The target, ribonuclease H from Scalindua: MKKKETISDNELLVLIHKSIDIEKLKEQDNEITRKRVDKLFQEWKDHVKKDDPAISEKEIAGTPSIKKEADLIVVNVDGASRGNPGESGIGVAVFDKDSNLINEACDYLGVATNNIAEYKALILGVKLATKHNAKKILFKSDSELMVKQIKGEYKVKNAHLKLLYTEVQSLLKKLPNWEIMHVPRGENKEADLLANKG

The starting design, a 75-residue minibinder: MSRRERRRERRREELKEELMQLKDEFEDFQYLMYLRVQRMRAAGASEEEIEEFKREVQRIKNAFERQIAEIERRI

In silico complex, binder last:
């Protein structure tokens, strides 16, 4: 069993603090100073309990392994949240070449950002895709940022996303032939519904 | 597509990437500030302490929003 690496809220605090471009913020408001920004990121220890919840890995809802070769599967993925940040879920829908729904999964993430949810949805989608022994796998997402990052067209600057990016790339290497494409939100409805159930 | 059109498209794409990266950074900032407010509440911070923290956060949020708008106008 492989233990999944997680990032704590305190680690994320340090990473985001280092990434903030103070000079760009000062261009917008000259009252912003390093000292004022740093104060926002100070760890608030005097009143905080040490029970930071880790995002736990959820077991994928049971679907049978598909051992027979398929020509193509299409895997739609989506993350959804109520607010940003907000309560978040992820959904995956798998279709055959004739657009029949042949598999699905969802999961609840707790409070997350939109971009974290989208990456976790893709990770779930890749895991589900490995069960189908397809010759070709087409991933579809309405997250343009993620799609372009996975394709190598955009950099992955966010340290939190970089961990997820590395994980999903490792999983993708195990697939024989895959592509990913951006689709408008209206063309991702089944995955969106599943993400909202999560 | 002409060479001039290709150069404009590349520059527009670079701005779109910068915009999406900035929005992503802003999302993480808001998430962390939300979590800090929740921890302040759980630890019994007064509403005055929470509102002061939120006012400081709002100043940074406004600066992010102006950066985003600036890039959007250039696209």
């Amino acid at each position: 069993m492989k233990k999944k690496e997680t990032i704590s809220d305190n680690e994320l605090l340090v990473l985001i603090h280092k990434s903030i471009d103070i000079e760009k913020l000062k261009e917008q408001d000259n009252e912003i100073t390093r000292k004022r920004v740093d104060k926002l990121f100070q760890e608030w220890k005097d009143h905080v309990k040490k029970d930071d919840p880790a995002i736990s890995e959820k077991e994928i809802a049971g679907t049978p392994s598909i051992k027979k070769e398929a020509d193509l599967i299409v895997v739609n993925v989506d993350g959804a949240s109520r607010g940003n940040p907000g309560e978040s879920g992820i959904g995956v829908a798998v279709f055959d070449k004739d657009s029949n729904l042949i598999n699905e999964a969802c999961d609840y993430l707790g409070v997350a950002t939109n971009n974290i949810a989208e990456y976790k949805a893709l990770i779930l989608g890749v895991k589900l895709a490995t069960k189908h022994n397809a010759k070709k796998i087409l991933f579809k997402s309405d997250s343009e940022l993620m799609v372009k990052q996975i394709k190598g067209e955009y950099k992955v600057k966010n340290a939190h996303l970089k961990l997820l990016y590395t994980e999903v790339q490792s999983l993708l290497k195990k697939l024989p032939n895959w592509e990913i494409m951006h689709v408008p939100r209206g063309e991702n409805k089944e995955a969106d519904l599943l993400a909202n159930k999560g | 597509m002409s060479r001039r059109e290709r150069r404009r498209e590349r520059r527009r794409e670079e701005l779109k990437e910068e915009l999406m990266q900035l929005k992503d950074e802003f999302e993480d900032f808001q998430y962390l500030m939300y979590l800090r407010v929740q921890r302040m509440r759980a630890a019994g911070a007064s509403e005055e302490e929470i509102e002061e923290f939120k006012r400081e956060v709002q100043r940074i949020k406004n600066a992010f929003e102006r950066q985003i708008a600036e890039i959007e106008r250039r696209i």

The binder's first helix initially ran from the target's E144–N158 region, past its N84, P85 and T113, to a hydrophobic patch around its L40, F41 and W44. The second helix lay against target residues from K24 to L40. All structures and outcomes here are computed predictions, with no experimental testing behind them.

### Round 1

Y34E+R39W+R66Y was tried on the starting design. Binder Y34 had rested on target P85 and V111, R39 had formed a salt bridge with target D9, and R66 had hydrogen-bonded to the backbone of target Q28.

Judged against the start, the set diminished predicted binding. No reliable pose emerged, so the contacts could not explain why.

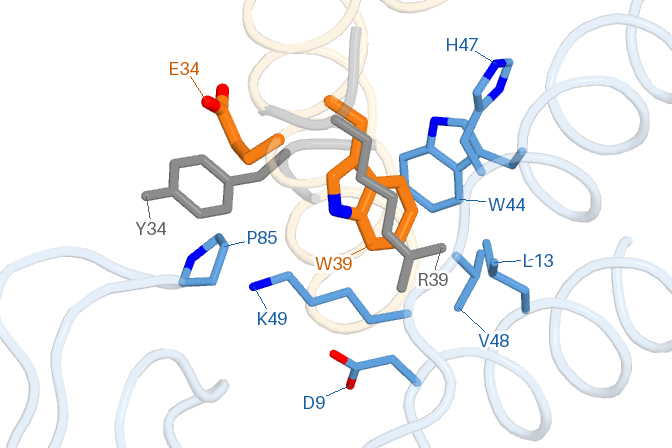
R39W and Y34E near target D9, V48 and P85, with old side chains gray, new ones orange and target residues blue. Only one of the repeated predictions is pictured each time, with dashes for its possible hydrogen bonds; the description keeps to bonds found in a majority of the models.

### Round 2

Y34R+R36K+R59E changed binder Y34 again, along with R36, which touched target L40 and F41, and R59, which paired with target D29.

The model expected binding to fall. It could not place this binder confidently, leaving the responsible mutation unknown.

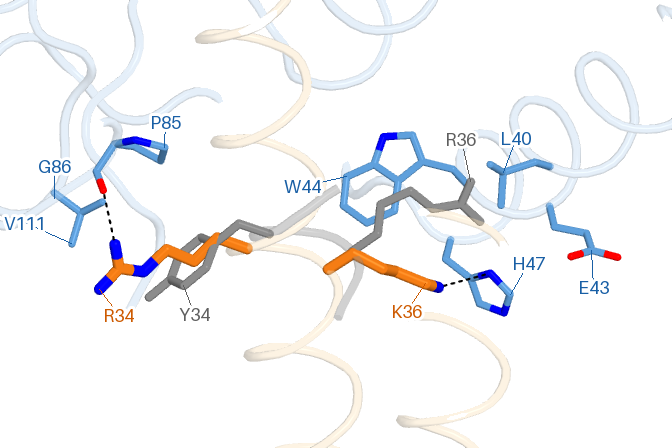
R36K and Y34R near target L40, W44, P85 and V111.

### Round 3

Before K16W+E27R+M33W, binder K16 grazed target Y154 and M33 lay on target F41. Binder E27 hydrogen-bonded to target N84 and the backbone of N114 and N115.

This binder was a far weaker predicted hit than the start and had no dependable pose. Arginine cannot accept hydrogen bonds as glutamate does, which may have mattered, but so may either bulky tryptophan.

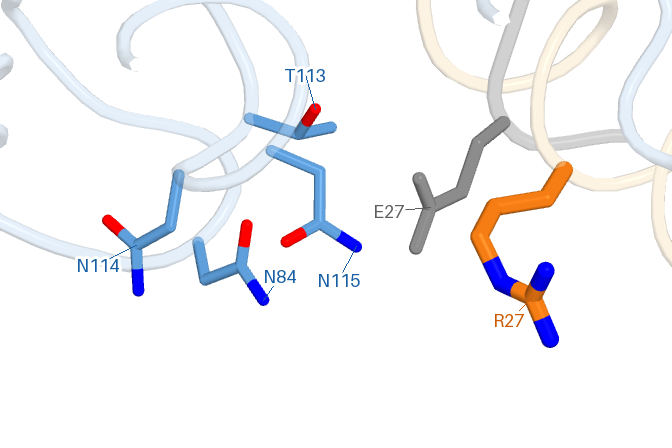
E27R beside target N84, T113, N114 and N115.

### Round 4

Next came M20L+Y31L+V57M. Binder M20 had contacted target E144, L145 and Y154, and Y31 target L12, P85, V111 and T113. On the second helix, V57 only just reached target L40.

The set made predicted binding stronger and became the working design. Binder L20 kept target E144 and L145, L31 kept target P85 and T113, and M57 settled against target L40 and W44. Binder K16 also gained a salt bridge to target E144. Compact leucines and a longer methionine may have fitted these surfaces better, though none was tested alone.

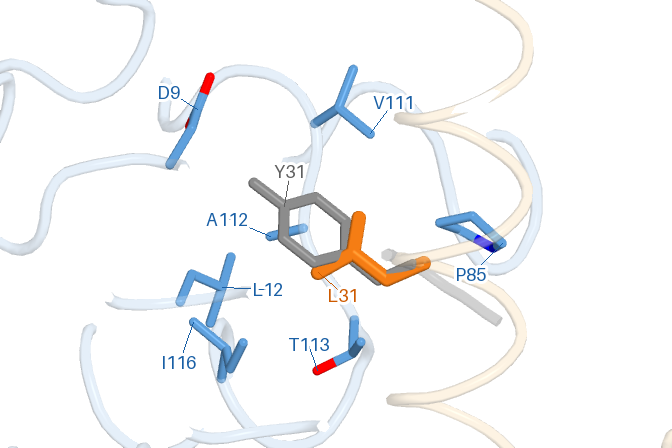
Y31L among target L12, P85, V111 and T113.

### Round 5

E13K+L20M+R39K altered two salt bridges, binder E13 to target K148 and binder R39 to target D9. It also undid the leucine beside target L145.

Judged against the working design, predicted binding was greatly diminished, with no trustworthy pose. Charge repulsion is a plausible contributor, since a lysine at binder position 13 would face target K148.

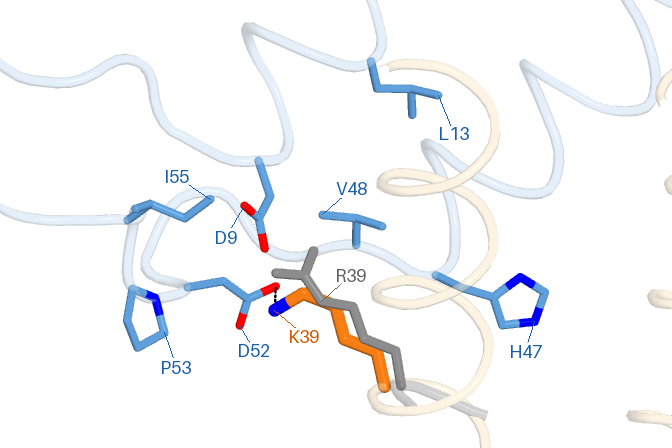
R39K near target D9, H47 and V48.

### Round 6

E18H+Y34L+E56R replaced binder E18, salt-bridged to target K24; Y34, on target P85 and V111; and E56, which brushed target R36.

The model expected binding to hold, and the working design stayed as it was. Binder H18 and R56 found no steady partners, and L34 only skimmed the tyrosine's patch. The weakened contacts were probably peripheral, or offset by a new one between binder Q30 and target P85.

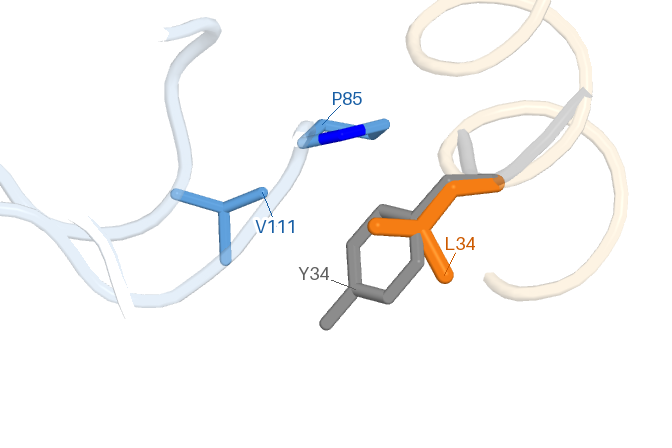
Y34L beside target P85 and V111, with the old binder laid onto the new pose.

### Round 7

Before D28L+M40R+Q67I, binder D28 touched target I16 and hydrogen-bonded to target N158. Binder M40 had no stable contact, while Q67 lay against target K24 and Q28.

The result was a far weaker predicted hit than the working design. The pose shifted, with L28 meeting target F41, W44 and H160, and neither R40 nor I67 holding a contact. Binder L32 lost target L13 and I16. Such losses may have outweighed the new packing, so the leucine itself could not be blamed.

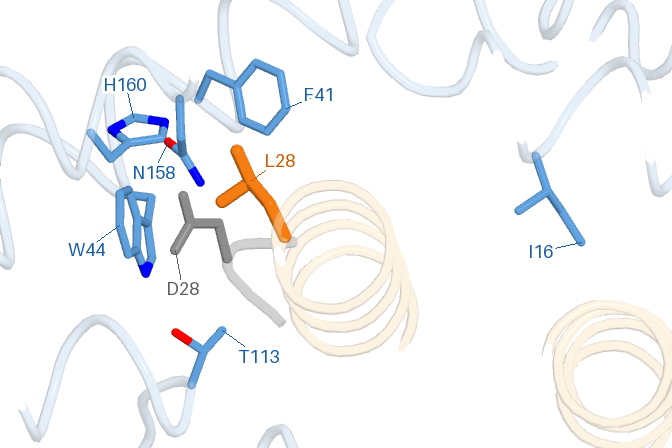
D28L among target I16, F41, W44, N158 and H160.

### Round 8

E17M+I60L+F64L involved both helices. Binder E17 had leaned on target Y154 and hydrogen-bonded to the K155 backbone. Binder I60 had lightly touched target L25, I32 and L40, and F64 had rested on that same L25.

These mutations made predicted binding much weaker, and no credible pose was found. Methionine cannot reproduce glutamate's hydrogen bonding, which offers one possible reason.

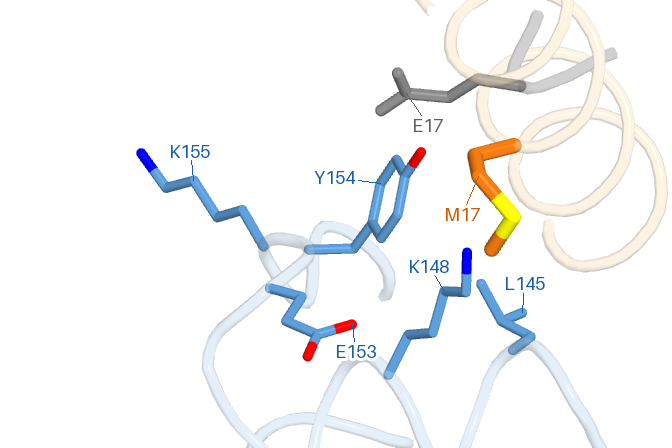
E17M near target K148, Y154 and K155.

### Round 9

D24T+R36V+F53P replaced binder D24, which hydrogen-bonded to target N115 and N158, and two residues lying on target W44.

Relative to the working design, modelled binding was diminished. T24 kept the hydrogen bond to target N115 but not to N158. V36 stayed on target W44, which P53 hardly reached. The missing bond may have contributed, as may proline's tendency to disrupt a helix.

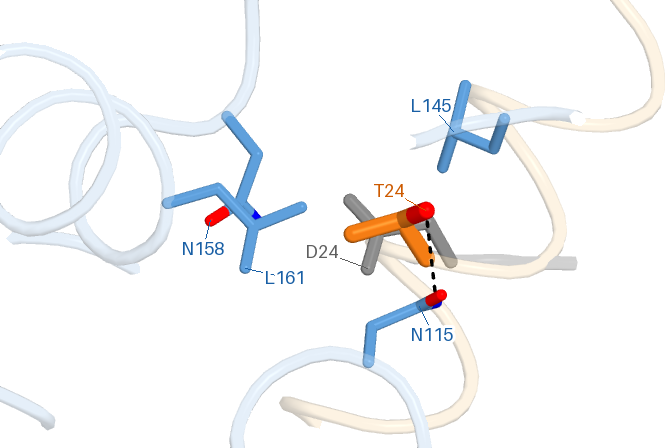
D24T among target N115, L145, N158 and L161.

### Round 10

Before L20F+D24E+R59I, binder L20 sat on target E144 and L145, D24 bridged target N115 and N158, and R59 paired with target D29 and E31.

The model expected binding to fall steeply. In a shifted pose, F20 touched target L145 and Y154, E24 hydrogen-bonded to target Q149 instead of the asparagines, and I59 made no salt bridges. Together with round 9, this suggested that aspartate's particular length and shape suited position 24, although neither round isolated it.

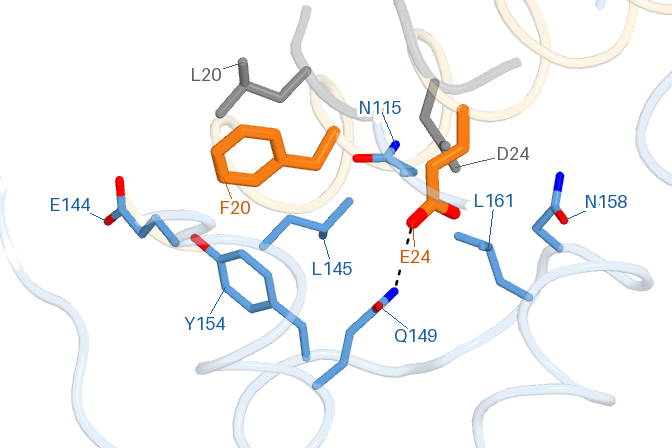
D24E and L20F near target N115, L145, Q149, Y154 and N158.

### Round 11

Q21N+E27Q+D28Y changed the middle of the first helix. Binder Q21 had contacted target K155 and K157; E27, target N84, T113 and N115; and D28, target I16 and N158.

This binder was a stronger predicted hit and became the working design. N21 added a hydrogen bond to target Q149, while Q27 stayed against target N84 and T113 without the glutamate's hydrogen bonds. Y28 spread across target L12, I16, T113, I116, N158 and H160, hydrogen-bonding to the histidine. The ring plausibly filled space that aspartate had left open, though its companions may also have helped.

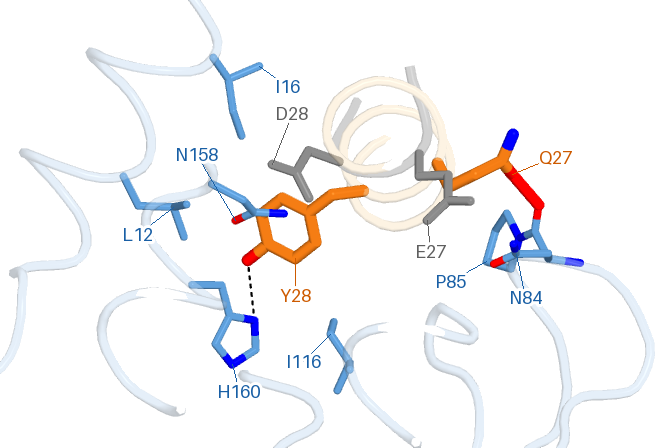
D28Y and E27Q near target I16, N84, I116, N158 and H160.

### Round 12

Y28Q alone replaced the tyrosine lying among target L12, I16, I116 and H160.

It made predicted binding weaker. Q28 touched target W44 and N158 and hydrogen-bonded to target T113, but most of the ring's packing disappeared, as did binder N21's hydrogen bonds. A flexible polar side chain apparently could not replace a broad aromatic surface.

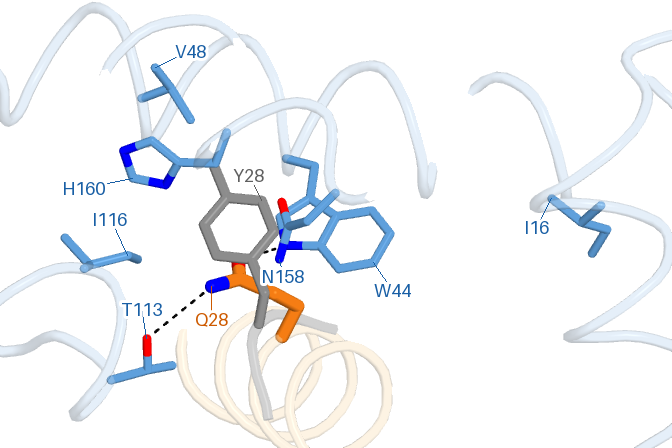
Y28Q among target W44, T113, I116, N158 and H160.

### Round 13

Y34M exchanged a binder tyrosine that now rested only on target V111.

Judged against the working design, it conferred essentially no change in predicted binding and was not kept. M34 touched target P85 instead. As in round 6, the position seemed tolerant of another hydrophobic residue; charged ones had appeared only in the losing sets of rounds 1 and 2.

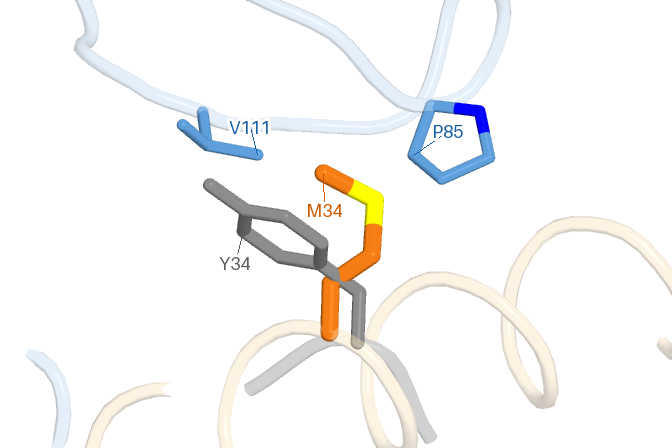
Y34M beside target P85 and V111.

### Round 14

Y28F removed the hydroxyl from binder Y28, which hydrogen-bonded to target H160 and packed against target residues including L12, I16 and I116.

The model expected binding to rise, and the mutation joined the working design. The pose shifted, placing F28 against target F41, W44, I116 and H160. Binder D24 gained a hydrogen bond to target H160, and binder L35 reached target W44. The hydroxyl was apparently dispensable, and removing it may have let the ring settle into more hydrophobic surroundings.

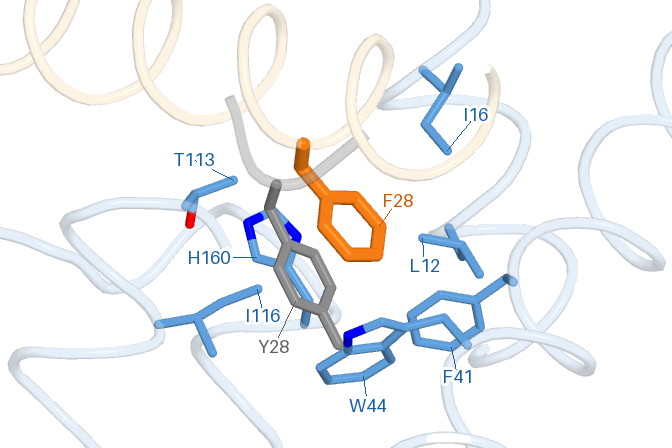
Y28F among target F41, W44, I116 and H160.

### Round 15

R39Q replaced a binder arginine that now lay against target E43 and hydrogen-bonded to its backbone.

The variant was a far weaker predicted hit than the working design. The binder moved, Q39 met target H47 and V48, and binder D24 lost target H160 and L161. Arginine's long reach and guanidinium group may have helped hold the whole helix in place. That would also fit the losing sets containing R39W and R39K.

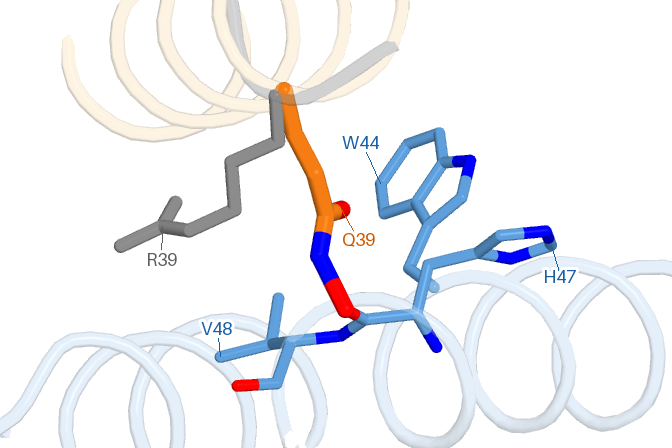
R39Q near target W44, H47 and V48, with the old binder laid onto the new pose.

### The final design and what the target wants

The best design came from round 14 and was predicted to bind far better than the start. It carried M20L+Q21N+E27Q+D28F+Y31L+V57M: MSRRERRRERRREELKEELLNLKDEFQFFQLLMYLRVQRMRAAGASEEEIEEFKREMQRIKNAFERQIAEIERRI

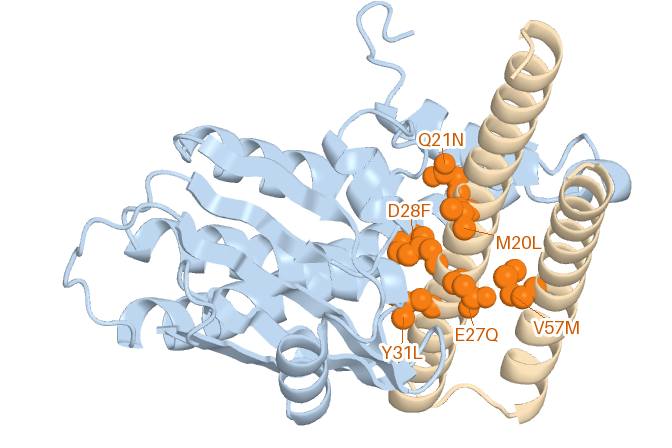
The final complex, with the target pale blue, the binder pale orange and side chains that differ from the start as orange spheres.

The predictions favored an interface carried mainly by the binder's first helix. Single mutations gave the clearest support to two choices: an aromatic ring at 28, preferably phenylalanine, against target F41, W44, I116 and H160, and arginine at 39 beside target E43. Position 34 accepted tyrosine, methionine or, within a set, leucine.

Evidence elsewhere came from combined mutations and was less certain. It favored leucine at binder 20 and 31, against target L145 and P85 respectively, along with neutral amides at 21 and 27 and methionine at 57. It also favored keeping binder D24 to hydrogen-bond with target N115, N158 and H160, E13 to pair with target K148, and E17 to meet the backbone of target K155.

The predictions argued most directly against glutamine at binder 28 or 39. More tentatively, they discouraged positive charge at 13 or 27, either charge at 34, replacing the aspartate at 24, and proline within the second helix.